Biochemist: How does this 85-residue minibinder sit on its target, a spermidine/putrescine-binding periplasmic protein from Pseudomonadota?

Target: MKAFSRRDCLQAMAAAAGMSALAMPGMSFAAQNLVVNTYGGRWEKFWRSDLMPTFMKAAGVETTLDVGLGKNFVANLRAAGVAKPPYSILMVNENIASLVRAEGYFEPIPAAKVPNLASVYPILRNAEDNGVRGIVSTIGIGYRKDLVKTPPKSWSDLWSNPEFKGKIGLYQIGNTAAMLFLLMTAKLYGGSQDAIDRAFTEIKKLLPFTQADWSGTLSTMLTRGDVTVAVIDFPEIVALQKKGVPVEMVVPTEGVLAFEQSFNVLKNAPAKEEAYKYLDFILRPDVQEMMAKEFFTSPTNTRSKLPSDLAKDVPVSGDRMKSIFQFDWAKVNPQVAAITDRWNREMK

Starting design: NPDYYTLEQFLQLHAATKRYLIRYYNRKMAAVAAASDDDSSSSDDDYGGSPAVQRLRSRLMREFRARIQRVDEAFEEIERKADRQ

Co-folded model of the target and the binder:
């Protein structure tokens, strides 16, 4: 039988971990180095106050939370390399995930290890289950109901209704939502996401419009009346309504856009079995309902049920999830620098 | 009593040491979050609070990863010693 020196173990605890025998933790749960990420602000607060404690109770897994931005996570991943990734699971917007996936950092989710994957809407599952879009914030049209005479019904109303001239709020091109709007415009007016020249022609017809760097700036513009109609994520409109701002959200007849948080398993992930439990936990119908309550996200599990009051604040759920525009990001990502430069030249 | 641990005790101690580090750094990160006035809930990828908060988070994560690595290396060396006996 192997015998392990007690002195050497206690020295490792003291020297490597800074841990004394008096600080020895309980032995109730397996402690693997499960590292997951989230964003700052209310995302971090919700993960720490609600999500991580619920996961600990369900699975007995102590989880390390890395907090930052998509660009920081990608930079950390690239600096560490494929062999010893700094994350077990990486959550980023799908356009960023697609870029990193093409660079060889991710691997397919084994569906048998993540039972809730079978209940995710088909449009949110990637080829070979190489990642899954597990948190969705839908983007449509928000408008000031006190300042707009003819409420919009469709994306095409942004072009056809003269009362919106000079009153439209859009994201600037560095935001994922602006790229989504450009690709949608290519599809709607040019027949394909490949019709980038046509998308530029059509969006230029919306000039003058006001550009926002992020959702908070756009919300402020609506509140002040600097814009009366905006392309904006629905959770921001709900937040404004709860503050008493007279805004309404419109699910456009052609379909909706979405921020899609993709959950991706790293090749050589630490704590891989625990990572599958974490992913399965995120996809649980009740966890998706918790996030809808906190963030007004659209549940990604088909089994989620929203109370009627919450369903009013989450207008894209159930069968409406099919209306989310889908794009091939592998085709787009090589063009992003050129698209960005062109937008900055032409959309002044 | 004995000067040695069994394989089961050794594996449990390695796991417990890593669990201690995970809890320690989660508490430090939670304190940073609680001191922040950032209340954003945006799903877009361009907002993350102040640069000072981000630098502190990055420092704490580097420290955590370095300590986890040292713990793993130390316990692996103890295992190699046990294998040579």
């Amino acid at each position: 039988m192997k015998a392990f020196s007690r002195r050497d173990c206690l020295q490792a605890m003291a020297a490597a971990a800074g841990m004394s025998a008096l600080a020895m933790p309980g032995m109730s749960f397996a402690a693997q180095n499960l590292v997951v990420n989230t964003y700052g602000g209310r995302w971090e607060k919700f993960w720490r106050s609600d999500l991580m404690p619920t996961f600990m109770k369900a699975a007995g897994v102590e989880t390390t939370l890395d907090v930052g931005l998509g660009k920081n996570f990608v930079a950390n991943l690239r600096a560490a390399g494929v062999a010893k990734p700094p994350y077990s699971i990486l959550m980023v917007n799908e356009n960023i995930a697609s870029l990193v996936r093409a660079e060889g950092y991710f691997e397919p989710i084994p569906a048998a290890k993540v039972p809730n994957l079978a209940s995710v809407y088909p449009i949110l599952r990637n080829a070979e289950d190489n990642g899954v879009r597990g948190i969705v914030s839908t983007i449509g049209i928000g408008y000031r109901k006190d300042l707009v005479k003819t409420p919009p019904k469709s994306w095409s109303d942004l072009w056809s209704n003269p009362e919106f001239k000079g009153k439209i709020g859009l994201y600037q091109i560095g935001n994922t939502a602006a790229m989504l709007f450009l690709l949608m415009t290519a599809k709607l007016y040019g027949g394909s996401q490949d019709a980038i020249d046509r998308a530029f022609t059509e969006i230029k017809k919306l000039l003058p419009f006001t550009q926002a760097d992020w959702s908070g700036t756009l919300s402020t513009m609506l509140t002040r009346g600097d814009v009366t109609v905006a392309v904006i994520d629905f959770p921001e409109i709900v937040a404004l309504q709860k503050k008493g701002v007279p805004v309404e959200m419109v699910v456009p007849t052609e379909g909706v856009l979405a921020f899609e948080q993709s959950f991706n398993v790293l090749k050589n992930a630490p704590a891989k079995e625990e990572a599958y439990k974490y992913l399965d936990f995120i996809l649980r119908p009740d966890v998706q309902e918790m996030m809808a309550k906190e963030f007004f996200t659209s549940p990604t599990n088909t089994r989620s049920k929203l109370p009627s009051d919450l369903a009013k604040d989450v207008p894209v759920s159930g069968d409406r999830m099919k209306s989310i525009f889908q794009f091939d990001w592998a085709k787009v990502n090589p063009q992003v620098a050129a698209i960005t430069d062109r937008w900055n030249r032409e959309m002044k | 009593n004995p000067d040695y641990y069994t394989l089961e005790q050794f594996l449990q101690l390695h796991a417990a040491t890593k669990r201690y580090l995970i809890r320690y750094y989660n508490r430090k990160m939670a304190a940073v979050a609680a001191a922040s006035d950032d209340d954003s809930s945006s799903s877009d990828d361009d907002y993350g609070g102040s640069p000072a908060v981000q630098r502190l988070r990055s420092r704490l994560m580097r420290e955590f990863r370095a300590r986890i690595q040292r713990v793993d290396e130390a316990f692996e060396e103890i295992e190699r010693k046990a294998d040579r006996q």

Structural biologist: The structures and all effects on binding come from calculation, not experiment. Two binder helices hold the target's N-terminal segment, around Phe4, Cys9 and Met13, and cross its surface from Glu62 to Val67. Between the helices, a loop rich in serine and aspartate reaches toward target Trp214.

Biochemist: What do T17I and N26G do in the first helix?

Structural biologist: They give a predicted loss. Binder Ile17 lies against target Met13 and Met19, as threonine does, while Gly26 gives up asparagine's hydrogen bond to the target's Thr63 backbone. Glycine may also loosen the helix, though neither edit is tested alone.

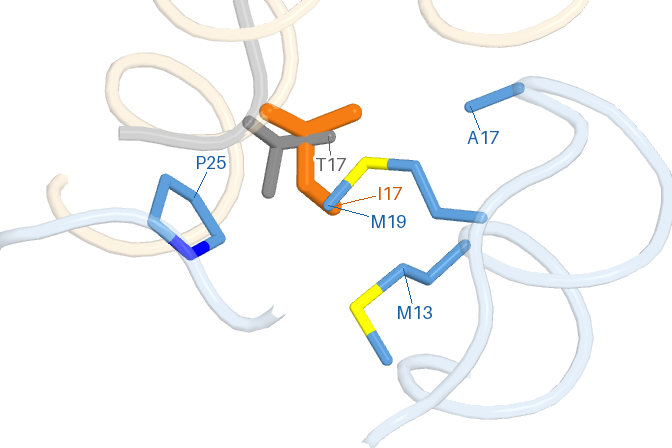
T17I beside target Met13 and Met19, with the old side chain gray, the new one orange and target residues blue. Dashes in these pictures mark polar contacts in a single prediction; only those that persist from model to model count as bonds in the text.

Biochemist: And T17M with M29N?

Structural biologist: This design is predicted to bind worse than the parent. Binder Met17 adds target Met24 to its neighbors, but Asn29 only grazes target Arg48, where methionine rests. That lost packing may outweigh the extra reach.

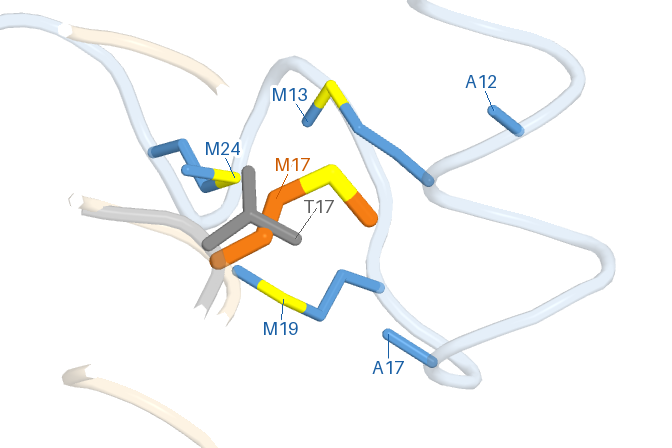
T17M among target Met13, Met19 and Met24.

Biochemist: What about R70T and A82V in the second helix?

Structural biologist: Predicted binding is essentially unchanged. Binder Thr70 settles against target Ala16, and Val82 touches target Lys2 as well as Phe4. The salt bridge from binder Arg65 to target Asp66 disappears, perhaps offsetting those additions.

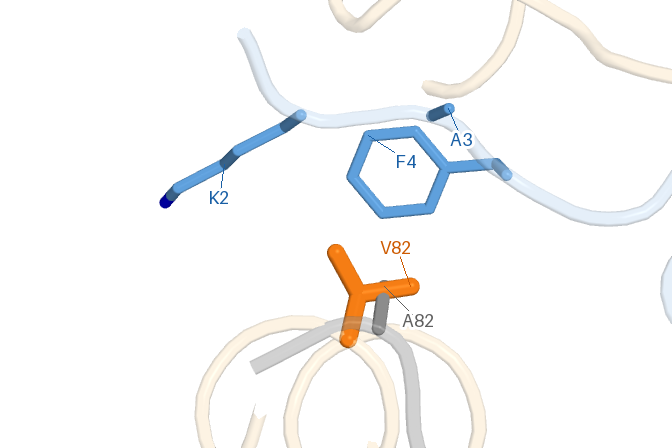
A82V near target Lys2, Ala3 and Phe4.

Biochemist: Suppose the edits are Y4F, R65Q and K81R.

Structural biologist: The calculation rates this level with the parent. Binder position 4 covers target Ala3, Phe4 and Ser5 without its hydroxyl, and Arg81 preserves lysine's salt bridge to target Asp8. Binder Gln65 loses the bridge to target Asp66 but still hydrogen-bonds to the Pro86 backbone, so that charge seems dispensable.

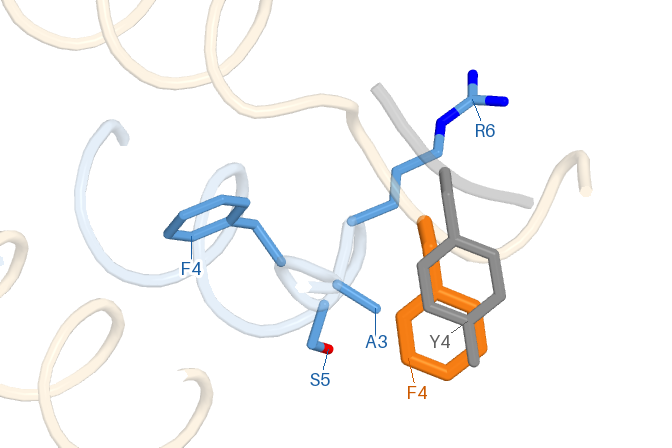
Y4F alongside target Ala3, Phe4 and Ser5.

Biochemist: How do I22Y, A74S and Q85W fare?

Structural biologist: Predicted binding is reduced. Binder Tyr22 trades isoleucine's contact with target Glu62 for Asn33, Leu34, Val35 and Thr64. The more polar Ser74 loses alanine's snug fit against target Ala12, and Trp85, at the binder's tip, finds no stable partner. Any of them could contribute.

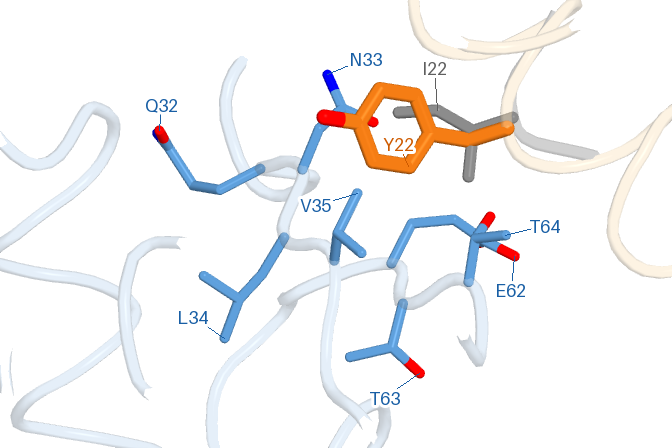
I22Y with target Asn33, Val35, Glu62 and Thr64.

Biochemist: What happens with A15P and D38K?

Structural biologist: There is a large predicted loss, and the binder cannot be placed reliably, so new contacts cannot explain it. In the parent, Ala15 lies within the first helix and loop residue Asp38 hydrogen-bonds to the target's Gly41 backbone. Proline could break the helix, and the charge reversal could unsettle the loop.

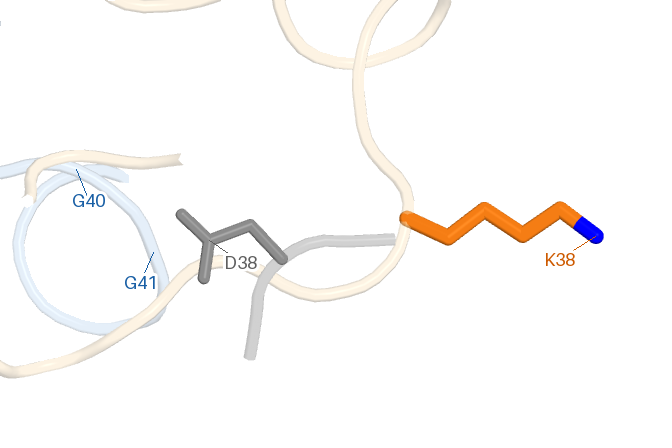
D38K near target Gly40 and Gly41, with the variant laid onto the parent's pose.

Biochemist: And Y5R, R19E and Q54H?

Structural biologist: Predicted binding stays about the same. Binder Arg5 keeps the backbone hydrogen bond to target Phe4 but sits near the like-charged Arg6. Binder Glu19 loses arginine's bonds to the target's Gly26 and Phe29 backbones and lies near its acidic Glu62. Binder His54 gains contact with target Asn72. These contacts don't readily explain the tolerance.

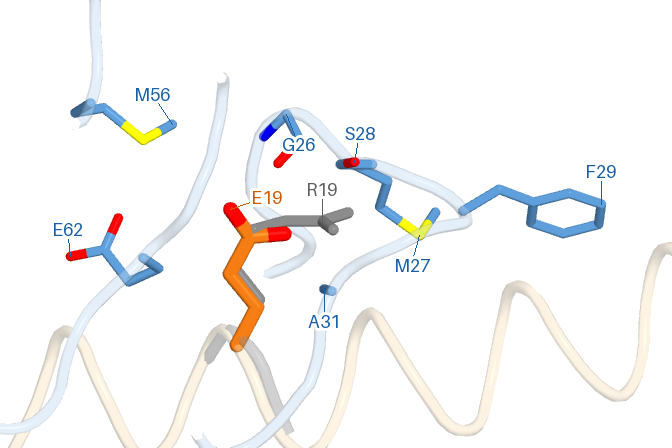
R19E with target Gly26, Phe29 and Glu62.

Biochemist: What comes of S43G with I68M?

Structural biologist: The pair is favored by the calculation and becomes the parent. In the binder's loop, Gly43 gives up serine's contacts with target Ser137 and Phe259 but keeps its backbone bonds to Asn93 and Gln261. Glycine's flexibility may help neighboring Ser42 form its new hydrogen bond to target Asp233. In the second helix, Met68 rests on target Asn33, which isoleucine only brushes, so either edit could be responsible.

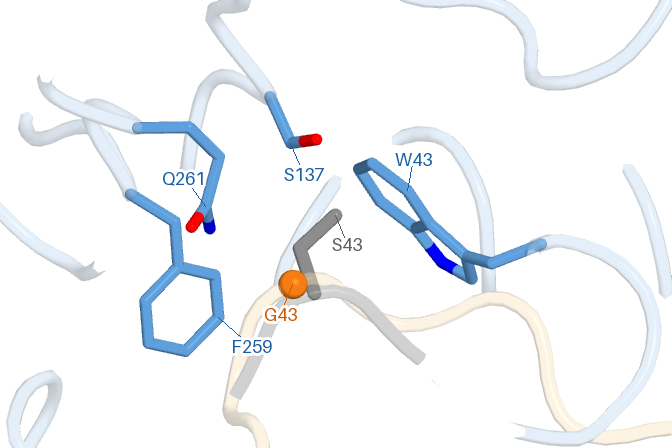
S43G amid target Trp43, Ser137, Phe259 and Gln261.

Biochemist: On that parent, what do A15I, T17M and R19I do?

Structural biologist: They are strongly disfavored by the calculation, and the binder shifts. Its Met17 still meets target Met13 and Met19, but position 15 moves from target Ala31 to Lys84. Binder Ile19 lacks arginine's bond to the target's Phe29 backbone and lands on Pro86. Binder Ile22 and Arg23 also stop packing against target Glu62, suggesting that the first helix has slipped from its seat.

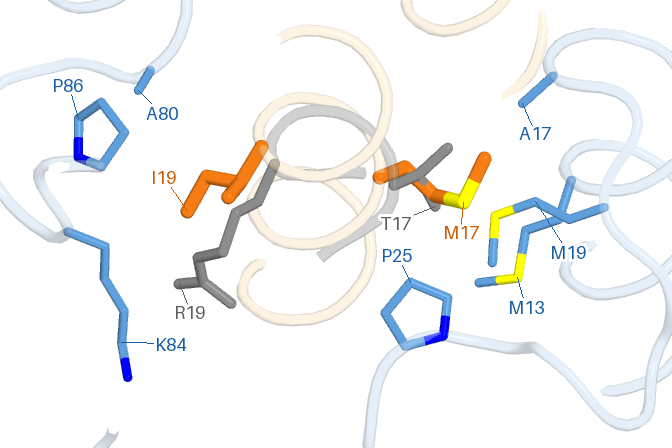
T17M and R19I with target Met13, Met19 and Pro86, the old binder laid onto the new pose.

Biochemist: How about Y20H, D46G and Q54N?

Structural biologist: That is a predicted gain, and all three carry forward. Binder His20 keeps tyrosine's contact with target Met19 and adds Ala17. Binder Gly46 surrenders a hydrogen bond to target Asn175, while position 54 remains largely unengaged. Elsewhere in the loop, Ser42 gains a bond to target Ser215 and Asp44 leans on target Trp214. Glycine may again let the loop settle, though its effect isn't isolated.

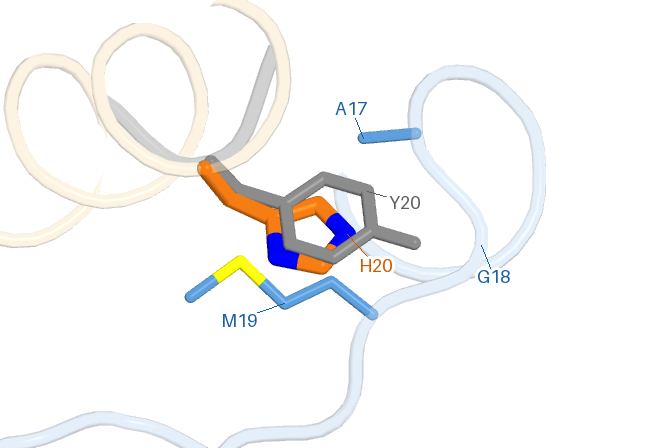
Y20H beside target Ala17, Gly18 and Met19.

Biochemist: What of M61F and I78V in the second helix?

Structural biologist: Predicted binding is improved, making this the parent. Where binder Met61 touches target Asp66, Phe61 also reaches Val35, Pro86 and Tyr87, a largely nonpolar patch suited to an aromatic ring. The smaller binder Val78 keeps target Asp8 and Cys9 but lets go of Phe4. The ring is a plausible explanation, but the edits come together.

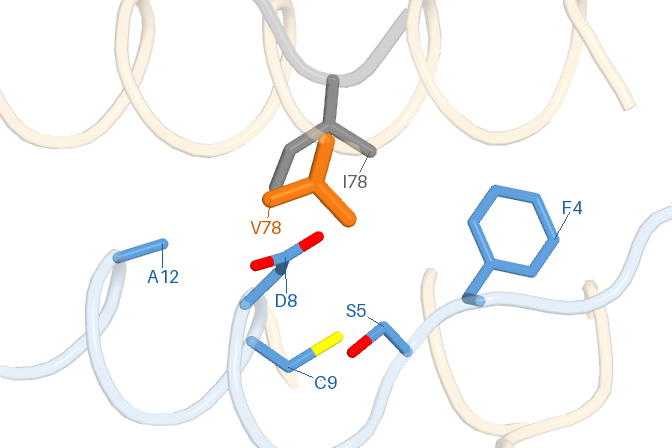
I78V near target Phe4, Asp8 and Cys9.

Biochemist: And Y47F, G49M and F64H?

Structural biologist: The calculation shows no real change, so the parent stays. Binder position 47 moves from target Trp214 to Tyr39 and Gly40, and Met49 reaches target Gly68 where glycine has no partner. Binder His64 loses phenylalanine's contact with target Asn33 but hydrogen-bonds to target Thr64. These look like even trades.

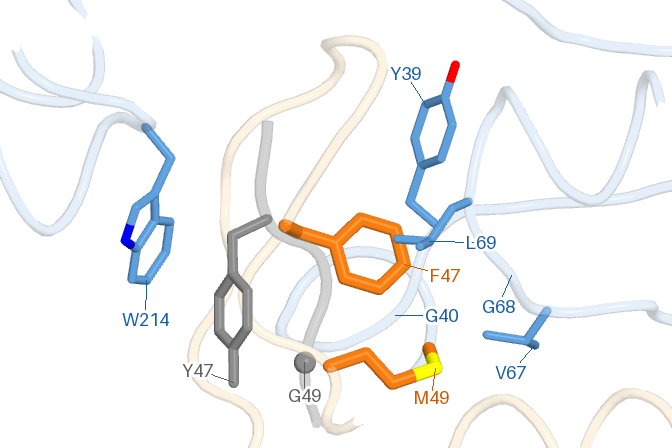
Y47F and G49M with target Tyr39, Gly40, Gly68 and Trp214.

Biochemist: What if G49M comes with Y25F instead?

Structural biologist: Predicted binding is again about unchanged. Binder Phe25 lies on target Thr64 as tyrosine does, suggesting that the hydroxyl matters little. Binder Met49 once more finds target Gly68, without evident benefit.

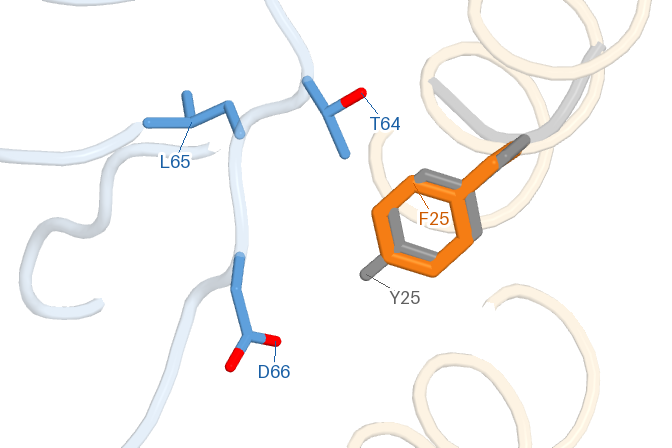
Y25F beside target Thr64, Leu65 and Asp66.

Biochemist: What follows from R57N and R70A?

Structural biologist: The design is predicted to bind far worse. Binder Arg57 forms a salt bridge with target Glu44 and lies against Val67, whereas short, neutral asparagine scarcely reaches either. Binder position 70 is peripheral before and after, so the lost Arg57 contacts are the likelier cause.

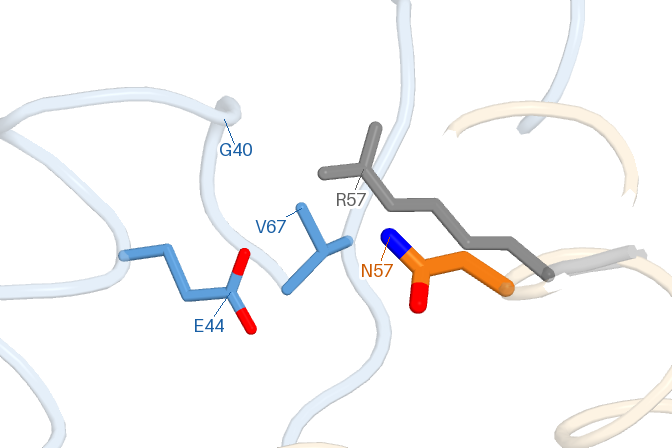
R57N with target Gly40, Glu44 and Val67.

Biochemist: And M29T, S41D and R57N together?

Structural biologist: They are disfavored by the calculation. Binder Asn57 again lacks the bridge to target Glu44, and Asp41 loses serine's hydrogen bond to target Glu236, possibly through charge repulsion, along with a backbone bond to Trp43. Binder Thr29 swaps packing on target Val67 for a hydrogen bond to Arg48. The contacts leave unclear why this loss is smaller than with R57N and R70A.

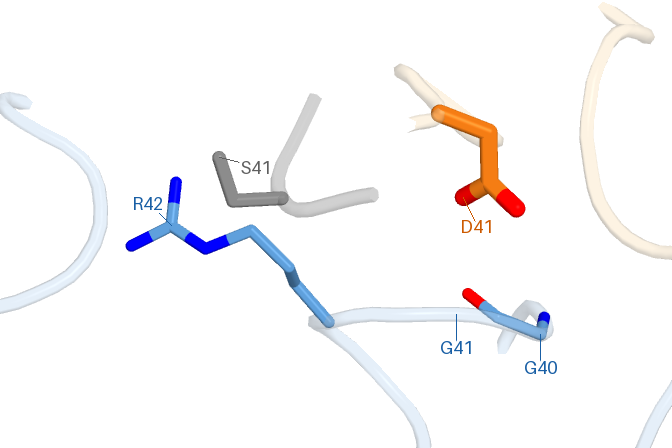
S41D near target Gly40, Gly41 and Arg42, the old binder laid onto the new pose.

Biochemist: Which design comes out best overall?

Structural biologist: The one carrying Y20H, S43G, D46G, Q54N, M61F, I68M and I78V. It is predicted to bind far better than the start, with a confidently modelled interface.

Final design: NPDYYTLEQFLQLHAATKRHLIRYYNRKMAAVAAASDDDSSSGDDGYGGSPAVNRLRSRLFREFRARMQRVDEAFEEVERKADRQ

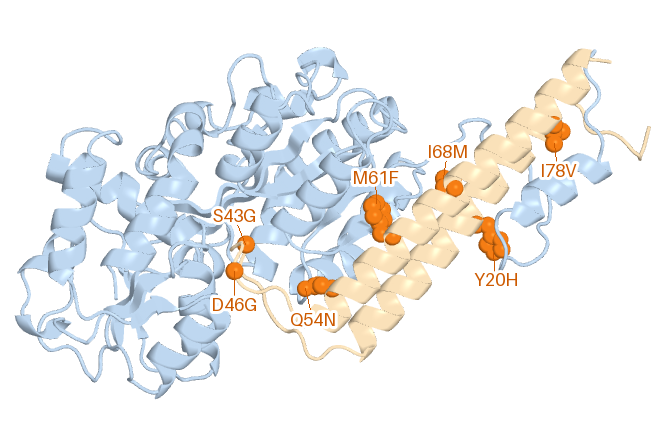
The final complex, with the target pale blue, the binder pale orange and side chains that differ from the start as orange spheres.

Biochemist: So what does this target want from a binder?

Structural biologist: The predictions favor nonpolar packing around the target's N-terminal segment, supplied by binder Phe10, Leu13, Ala74, Phe75 and Val78. Long, positive side chains at binder positions 23, 57 and 81 pair with target Glu62, Glu44 and Asp8, with the strongest case for Arg57. The favored combination also puts an aromatic ring at 61 against target Val35, Pro86 and Tyr87, and methionine at 68 against target Asn33. In the binder's loop, it has small hydrogen-bonding residues at 41, 42 and 44, and glycines at 43 and 46.

Because the edits come in groups, the cautions are inferences. On the binder, the predictions argue against shortening Arg57, placing proline or isoleucine at 15, enlarging Thr17, putting glycine at 26 or a small polar residue at 29, reversing the charge at 38, and making 41 acidic.